# Design review: a minibinder against a methyltransferase domain-containing protein

A lone glutamate was the only acidic residue in a mostly helical site of basic, polar and hydrophobic side chains. The site belonged to a methyltransferase domain-containing protein from the PVC group, and the sequence used may be one domain of it.

Target sequence: MADAQDINRNQAAKFYTAAKSSRQYYESFLVSNCLDKNVLEYGCGSGSYSFFLARHLANKVTGIDISAAAIESARAQAKVQNLGKAAFLVMDAEATEFDDDCFDVICGTGILHHLNLGKALKEIARILRPGGSAIFIEPMGYNQAINIYRRLTPHLRVKDEHPLKYEDLRLIKSFFQEADFKFFHFFSLLAVPFRNMAIFPFLLNFLDYIDGKLAALLPFLRIFYWQVVITLKNQDKSRSLGV

Starting minibinder, 73 residues: GEPPTEFLFRLNKKDKDRVAAIKKKYDAPDIIVVMYIKGETLYALIKLEPGGDYERFMRNYEELLKVKEESEQ

Predicted complex (target, then binder):
Amino acid sequence: MADAQDINRNQAAKFYTAAKSSRQYYESFLVSNCLDKNVLEYGCGSGSYSFFLARHLANKVTGIDISAAAIESARAQAKVQNLGKAAFLVMDAEATEFDDDCFDVICGTGILHHLNLGKALKEIARILRPGGSAIFIEPMGYNQAINIYRRLTPHLRVKDEHPLKYEDLRLIKSFFQEADFKFFHFFSLLAVPFRNMAIFPFLLNFLDYIDGKLAALLPFLRIFYWQVVITLKNQDKSRSLGV
Amino acid sequence: GEPPTEFLFRLNKKDKDRVAAIKKKYDAPDIIVVMYIKGETLYALIKLEPGGDYERFMRNYEELLKVKEESEQ
């Protein structure tokens, strides 16, 4: 079984030890929206969340990734786990081979910041059913501690990596009138140096609580948070035909 | 072959308070619990974070299983 552990280990694991609250929000959305639905995972990697969805929630899960090696691994693991509801395809998320209106839900973690966002958003809007939903967890580009880390570890960066900025959030809003942004992990990053100590779980929970209160009291700080969870609702295309 | 670290329960919404008490009892940084009601069904996801207390997690699982079994009688 591939789970949230595998995703965290693959994405600069020390900082992702603090990413509990954003994962909880994302997983809560999946439970709420994917039951008996046809789900597409954008940038599925080795299949961790696709297996979770196929095992517990979805009618059918399709996972796509540009990496043939990742897809081969996901297919092999799906066979081992007898997950007939999960299918994995090597595919470019900016220009998929799916028909219009194919999916009830599209989800992804750490994928949009690798893509040409405008192309990806157009494709998401095309393949998502009218009134369908999408959710993504993505890094933001304004957290100073994370930006210092990025500058000190260029060998861990892929060349097409571009954490989201304010203009990217505006672009998302221009494609999806029903787009919501929830921001996670500001002071909770202060727990990272203590990740191997017994106090870590308690410190993390406390700092996550403070982060939530600050986002509510001081909204201008939200853009400096490390991660954004983006939820989208596709427009009802049958109603728009009246134009 | 690894031991399971996540379970999704489909329970009756009448058991919401009992499940919430179990969630509070096992509230810990290494155990994620999500509750969601749709129609008459209460969905409860429990998940153990890496390196978490597996024995405590399985006691949480067993209490939720008992709620399910007692509700189906």
């Amino acid at each position: 079984m591939a789970d949230a552990q595998d995703i965290n280990r693959n994405q600069a694991a020390k900082f992702y030890t603090a990413a509990k609250s954003s994962r909880q929000y994302y997983e809560s959305f999946l439970v709420s929206n994917c039951l008996d639905k046809n789900v597409l995972e954008y940038g599925c990697g080795s299949g961790s969340y696709s297996f979770f969805l196929a095992r517990h929630l979805a009618n059918k899960v399709t996972g796509i990734d540009i990496s043939a090696a990742a897809i081969e691994s996901a297919r092999a693991q799906a066979k081992v786990q007898n997950l007939g509801k999960a299918a994995f395809l090597v595919m470019d998320a900016e220009a998929t081979e799916f028909d219009d209106d194919c999916f009830d839900v599209i989800c992804g973690t750490g994928i949009l910041h690798h893509l040409n966002l405008g192309k990806a958003l157009k494709e998401i809007a095309r393949i998502l059913r009218p009134g369908g939903s999408a959710i993504f967890i993505e890094p933001m580009g304004y957290n100073q501690a994370i930006n210092i880390y990025r500058r000190l570890t260029p060998h861990l960066r892929v060349k097409d990596e571009h954490p989201l900025k304010y203009e990217d959030l505006r672009l998302i809003k221009s494609f999806f009138q029903e787009a919501d942004f929830k921001f996670f992990h500001f002071f909770s990053l202060l727990a990272v140096p203590f990740r191997n100590m017994a106090i870590f779980p308690f410190l993390l929970n406390f700092l996550d609580y403070i982060d939530g209160k600050l986002a509510a009291l001081l909204p201008f700080l939200r853009i400096f948070y490390w991660q954004v969870v983006i939820t989208l609702k596709n427009q009802d295309k049958s109603r728009s035909l009246g134009v | 072959g690894e031991p399971p670290t996540e379970f999704l329960f489909r329970l009756n919404k009448k058991d919401k308070d009992r499940v919430a008490a179990i969630k509070k009892k096992y509230d810990a940084p290494d155990i994620i619990v999500v509750m969601y009601i749709k129609g008459e069904t209460l969905y409860a996801l429990i998940k153990l974070e890496p390196g978490g207390d597996y024995e405590r997690f399985m006691r949480n699982y067993e209490e939720l299983l008992k709620v399910k079994e007692e509700s189906e009688q």

All structures and binding changes described here were computed from modelled interfaces, and none was measured. Each round made one substitution in the incumbent, the best design up to that point.

Round 1. R10Q replaced an arginine in the binder's first strand, whose contacts were unknown because the starting design could not be placed reliably on the target. The variant was predicted to bind worse. Its placement was also uncertain, leaving no structural explanation.

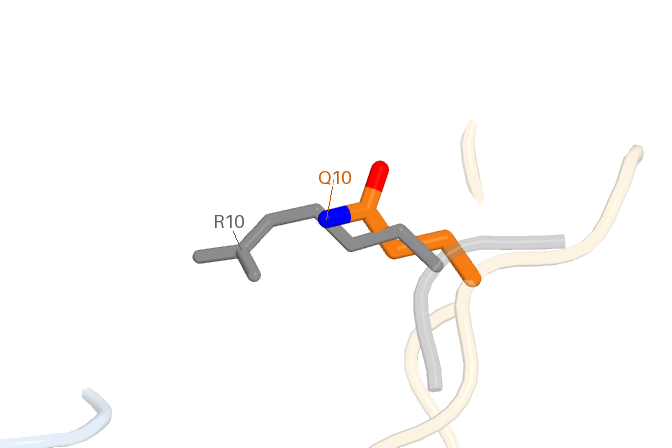
R10Q, with the old binder laid onto the new pose and no target residue near enough to draw; close-ups show the old side chain in gray, the new in orange and target residues in blue. Only one of the repeated predictions is pictured each time, with dashes for its possible hydrogen bonds; the text counts only contacts that most of the models share.

Round 2. K47R exchanged a third-strand lysine, likewise without assignable contacts, for arginine. The substitution was computed to be favorable and was carried forward. The binder now took a defined position, with Arg47 packed against and salt-bridged to target Glu27, despite the nearby positive charge of target Arg23. The broad guanidinium group probably engaged the carboxylate better than lysine's amine could.

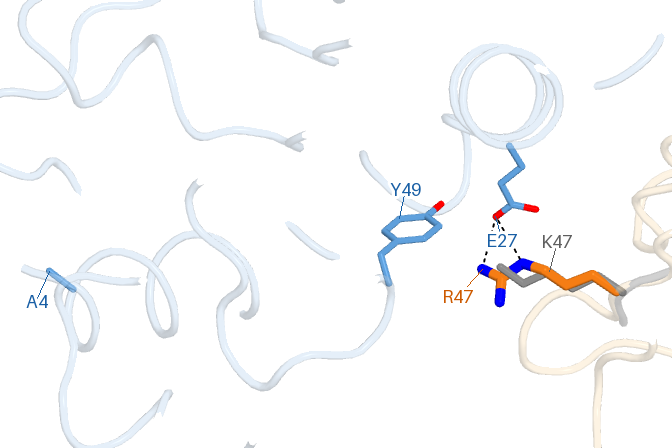
K47R with target Ala4, Glu27 and Tyr49.

Round 3. L8E put an acid in place of the first-strand leucine that rested against target His56. Predicted binding was far worse, and the binder no longer had a dependable placement. Trading a nonpolar contact for a charge that is costly to bury was the likely cause.

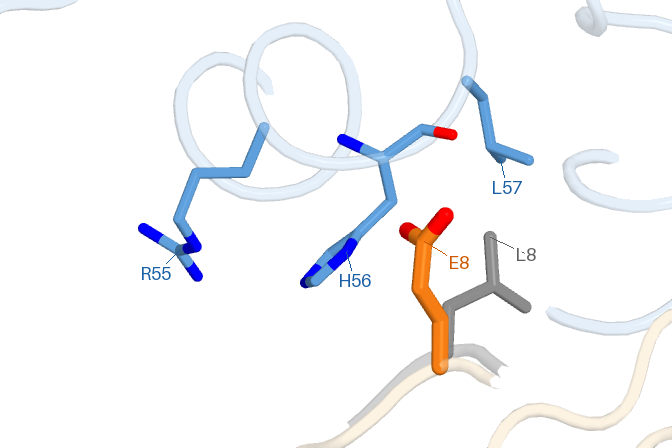
L8E laid onto the earlier design's pose, with target Arg55, His56 and Leu57.

Round 4. V33S changed a second-strand valine whose backbone hydrogen-bonded to target Gln24. The variant was predicted to bind better and became the incumbent. Ser33 kept that bond, while binder Tyr36 gained packing against target Leu35. The smaller side chain may have let the strand settle more closely along the target.

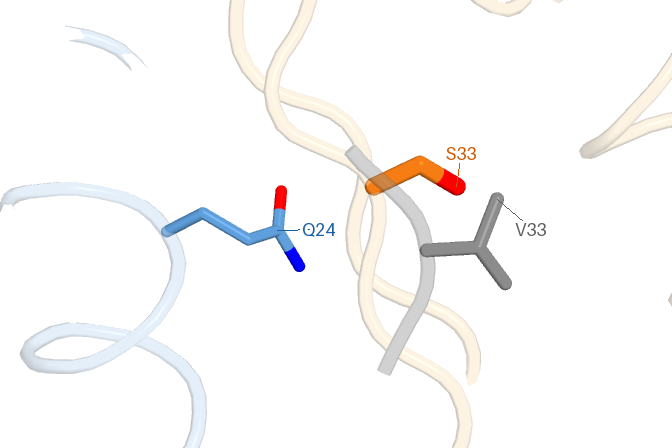
V33S beside target Gln24.

Round 5. R47I substituted isoleucine for the arginine that lay against target Glu27 and paired with its charge. This was computed to be strongly unfavorable. No reliable complex emerged, probably because a short, branched hydrocarbon could not replace the salt bridge.

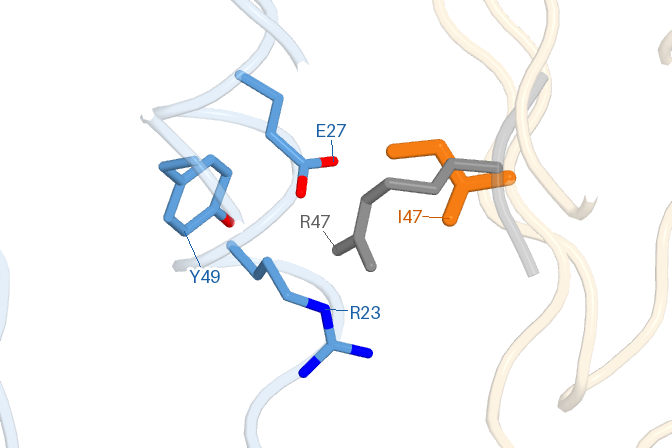
R47I with target Arg23, Glu27 and Tyr49.

Round 6. Y36F removed the hydroxyl from a second-strand tyrosine that contacted target Val31, Ser32 and Leu35 and hydrogen-bonded to the Ser32 backbone. The variant was predicted to bind far worse. Although the ring remained, the binder's position became uncertain, suggesting that the hydroxyl helped seat this end of the strand.

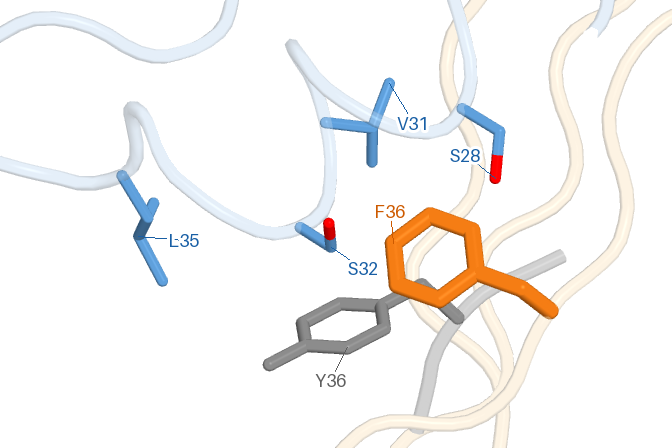
Y36F with target Ser28, Val31, Ser32 and Leu35.

Round 7. E49W placed tryptophan at a binder loop position where glutamate had formed a salt bridge with target Arg23. The result was predicted to bind far better and took over as incumbent. Trp49 packed against target Tyr16, Thr17 and Arg23, and binder Arg47 gained contact with target Phe52. Meanwhile, binder Glu6 left Phe52, and binder Arg10 lost its hydrogen bond to the target His56 backbone. The surface buried by the large indole probably outweighed these losses and that of the ion pair.

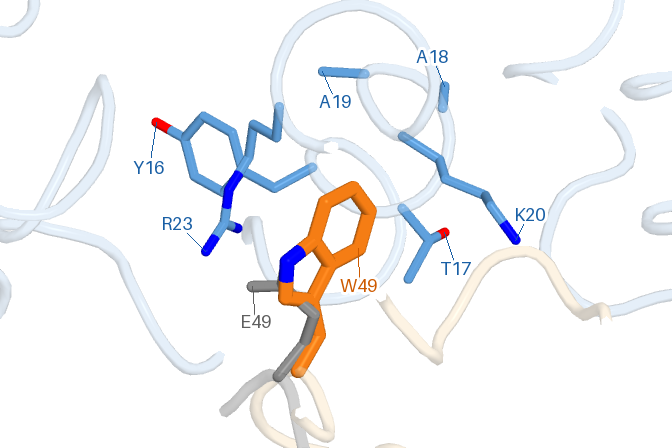
E49W with target residues including Tyr16, Thr17, Lys20 and Arg23.

Round 8. K23F altered a lysine in the binder's first helix that had no persistent contact with the target. Predicted binding was essentially unchanged, so the incumbent stayed. The phenylalanine found no lasting partner either. The binder's Glu6 and Arg10 contacts lost in round 7 returned, which suggested that they counted for little.

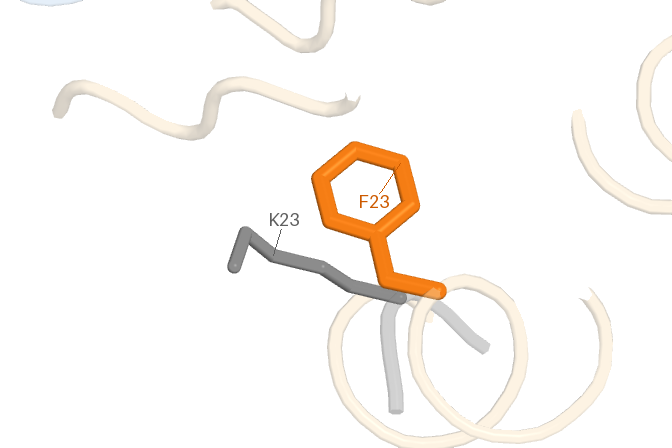
K23F, with no target residue near enough to draw.

Round 9. P29I replaced a loop proline nestled against target Phe200, Pro201 and Leu204. The substitution was computed to be highly unfavorable. Ile29 still touched Phe200 and Pro201 but lost Leu204. Proline's compact ring probably both fitted this hydrophobic patch and held the loop in shape.

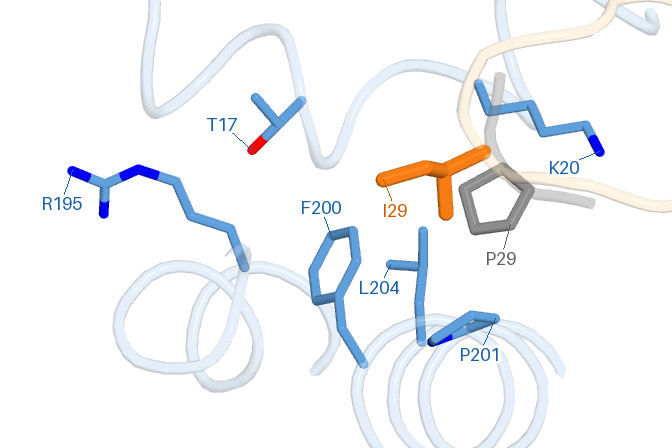
P29I with target residues including Phe200, Pro201 and Leu204.

Round 10. A28S added a hydroxyl to the neighboring loop alanine, whose backbone hydrogen-bonded to target Lys20. Binding was predicted to be far worse. That bond survived, so the contacts did not explain the drop.

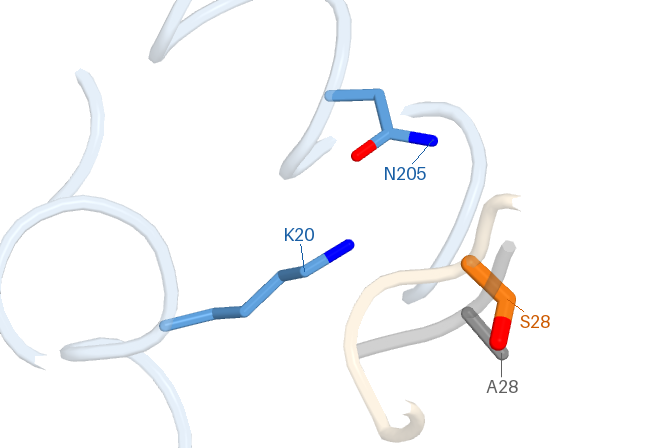
A28S with target Lys20 and Asn205.

Round 11. Y36L put leucine in place of the tyrosine lying across target Val31, Ser32 and Leu35. This variant was predicted to bind far worse. Leu36 kept Val31 and Ser32 but missed Leu35. Binder Val34 and Leu45 both lost target Val31, and binder Ile31 lost its backbone hydrogen bond to target Lys20. A new bond from binder Lys38 to the target Ser32 backbone did not compensate. Together with Y36F, this implied that tyrosine's full length, hydroxyl included, mattered.

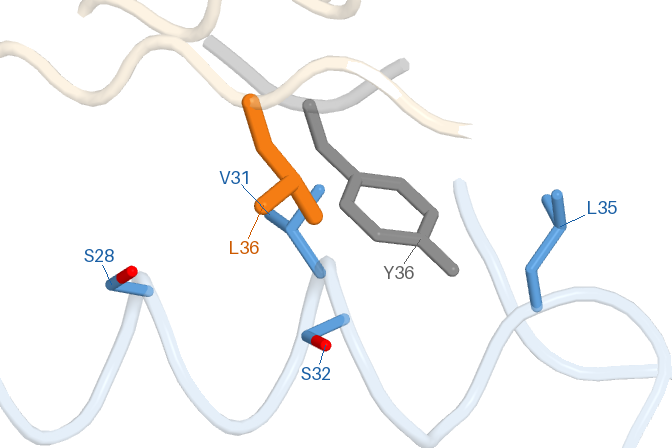
Y36L with target Ser28, Val31, Ser32 and Leu35.

Round 12. R47N introduced a short, neutral amide where arginine bridged to target Glu27 and packed against both it and Phe52. The change was computed to be strongly unfavorable. Asn47 made only a hydrogen bond to Glu27, and the binder shifted. Among other rearrangements, binder Asp27 lost its salt bridge to target Lys20, and binder Glu6 moved from target His56 to Phe52. A hydrogen bond apparently could not stand in for arginine's charge and reach.

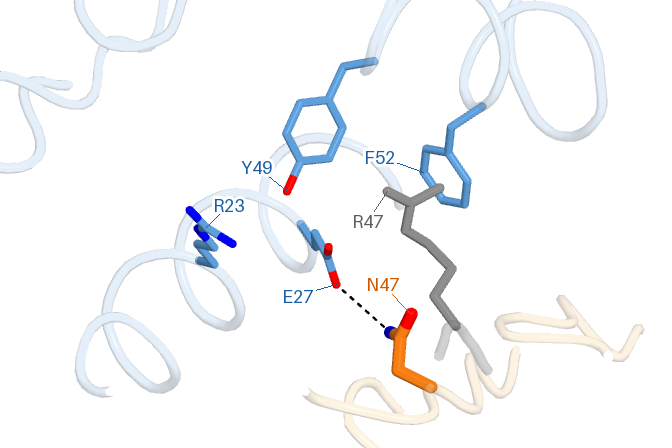
R47N with target Arg23, Glu27, Tyr49 and Phe52.

Round 13. L45F enlarged a third-strand leucine that touched target Val31 and Phe52. The variant was predicted to bind much worse. Phe45 retained both contacts, but binder Arg47 lost its packing against Phe52, perhaps because the bulkier ring crowded it.

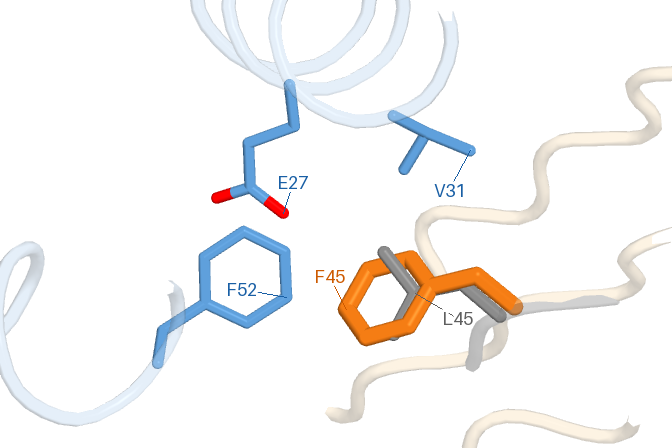
L45F with target Glu27, Val31 and Phe52.

Round 14. R47K restored the original lysine where arginine contacted target Glu27 and Phe52. The reversal was computed to be highly unfavorable. Lys47 kept the salt bridge and packing with Glu27 but lost Phe52, while the binder's Glu6 and Arg10 contacts reappeared as in round 8. Positive charge alone thus seemed insufficient: of the residues tried here, only arginine combined it with a flat group for packing.

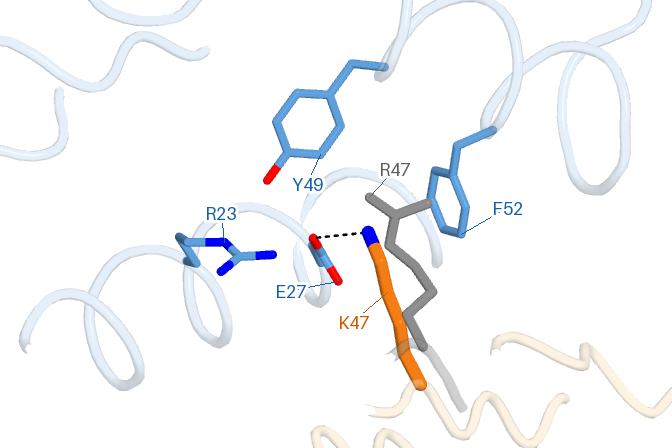
R47K with target Arg23, Glu27, Tyr49 and Phe52.

Round 15. P50S changed the loop proline next to binder Trp49, where it only grazed target Ala13. Predicted binding was worse. Ser50 brushed target Thr17 and Phe200, and the same Glu6 and Arg10 contacts returned, but packing was lost between binder Glu6 and target His56 and between binder Arg47 and target Phe52. Proline may have served mainly to stiffen the loop.

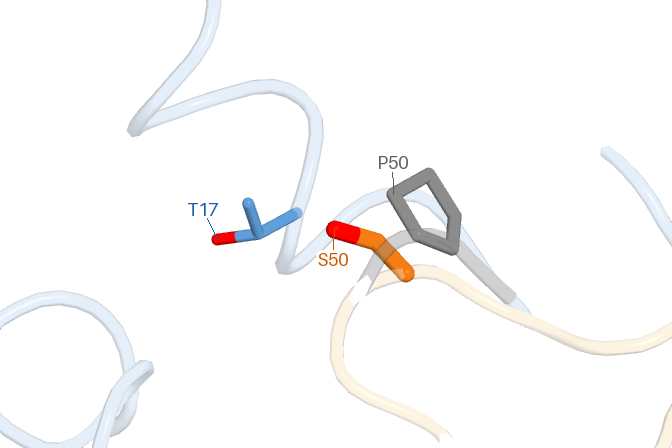
P50S near target Thr17, with the old binder laid onto the new pose.

The best design was the incumbent from round 7, carrying V33S, K47R and E49W. It was predicted to bind far better than the starting design, and its interface was modelled with confidence.

Final sequence: GEPPTEFLFRLNKKDKDRVAAIKKKYDAPDIISVMYIKGETLYALIRLWPGGDYERFMRNYEELLKVKEESEQ

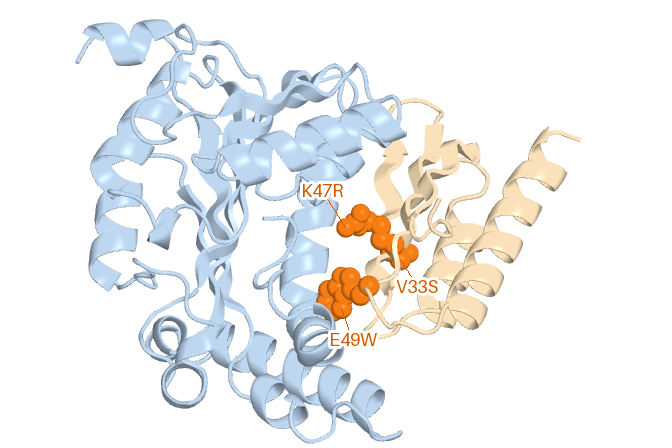
The final complex, with the target in pale blue, the binder in pale orange and the side chains from V33S, K47R and E49W as orange spheres.

The predictions favored a binder that laid its strands across the target's helices, with arginine at position 47 to engage both target Glu27 and Phe52, and tryptophan at 49 to cover target Tyr16, Thr17 and Arg23. They also favored tyrosine at 36 against target Val31, Ser32 and Leu35, proline at 29 on the patch around target Phe200, and leucines at 8 and 45, the former on target His56 and the latter on Val31 and Phe52. Serine was preferred to valine at 33, alanine to serine at 28, and proline to serine at 50. Binder Glu6 and Asp27 supplied salt bridges to target Arg55 and Lys20, and binder Ile32, Val34 and Tyr43 added packing, although none of these was varied.

The predictions argued against an acid at binder position 8, glutamine at 10, extra bulk at 45, and replacing the prolines at 29 and 50. Even conservative exchanges, lysine for Arg47 or phenylalanine for Tyr36, carried large computed penalties.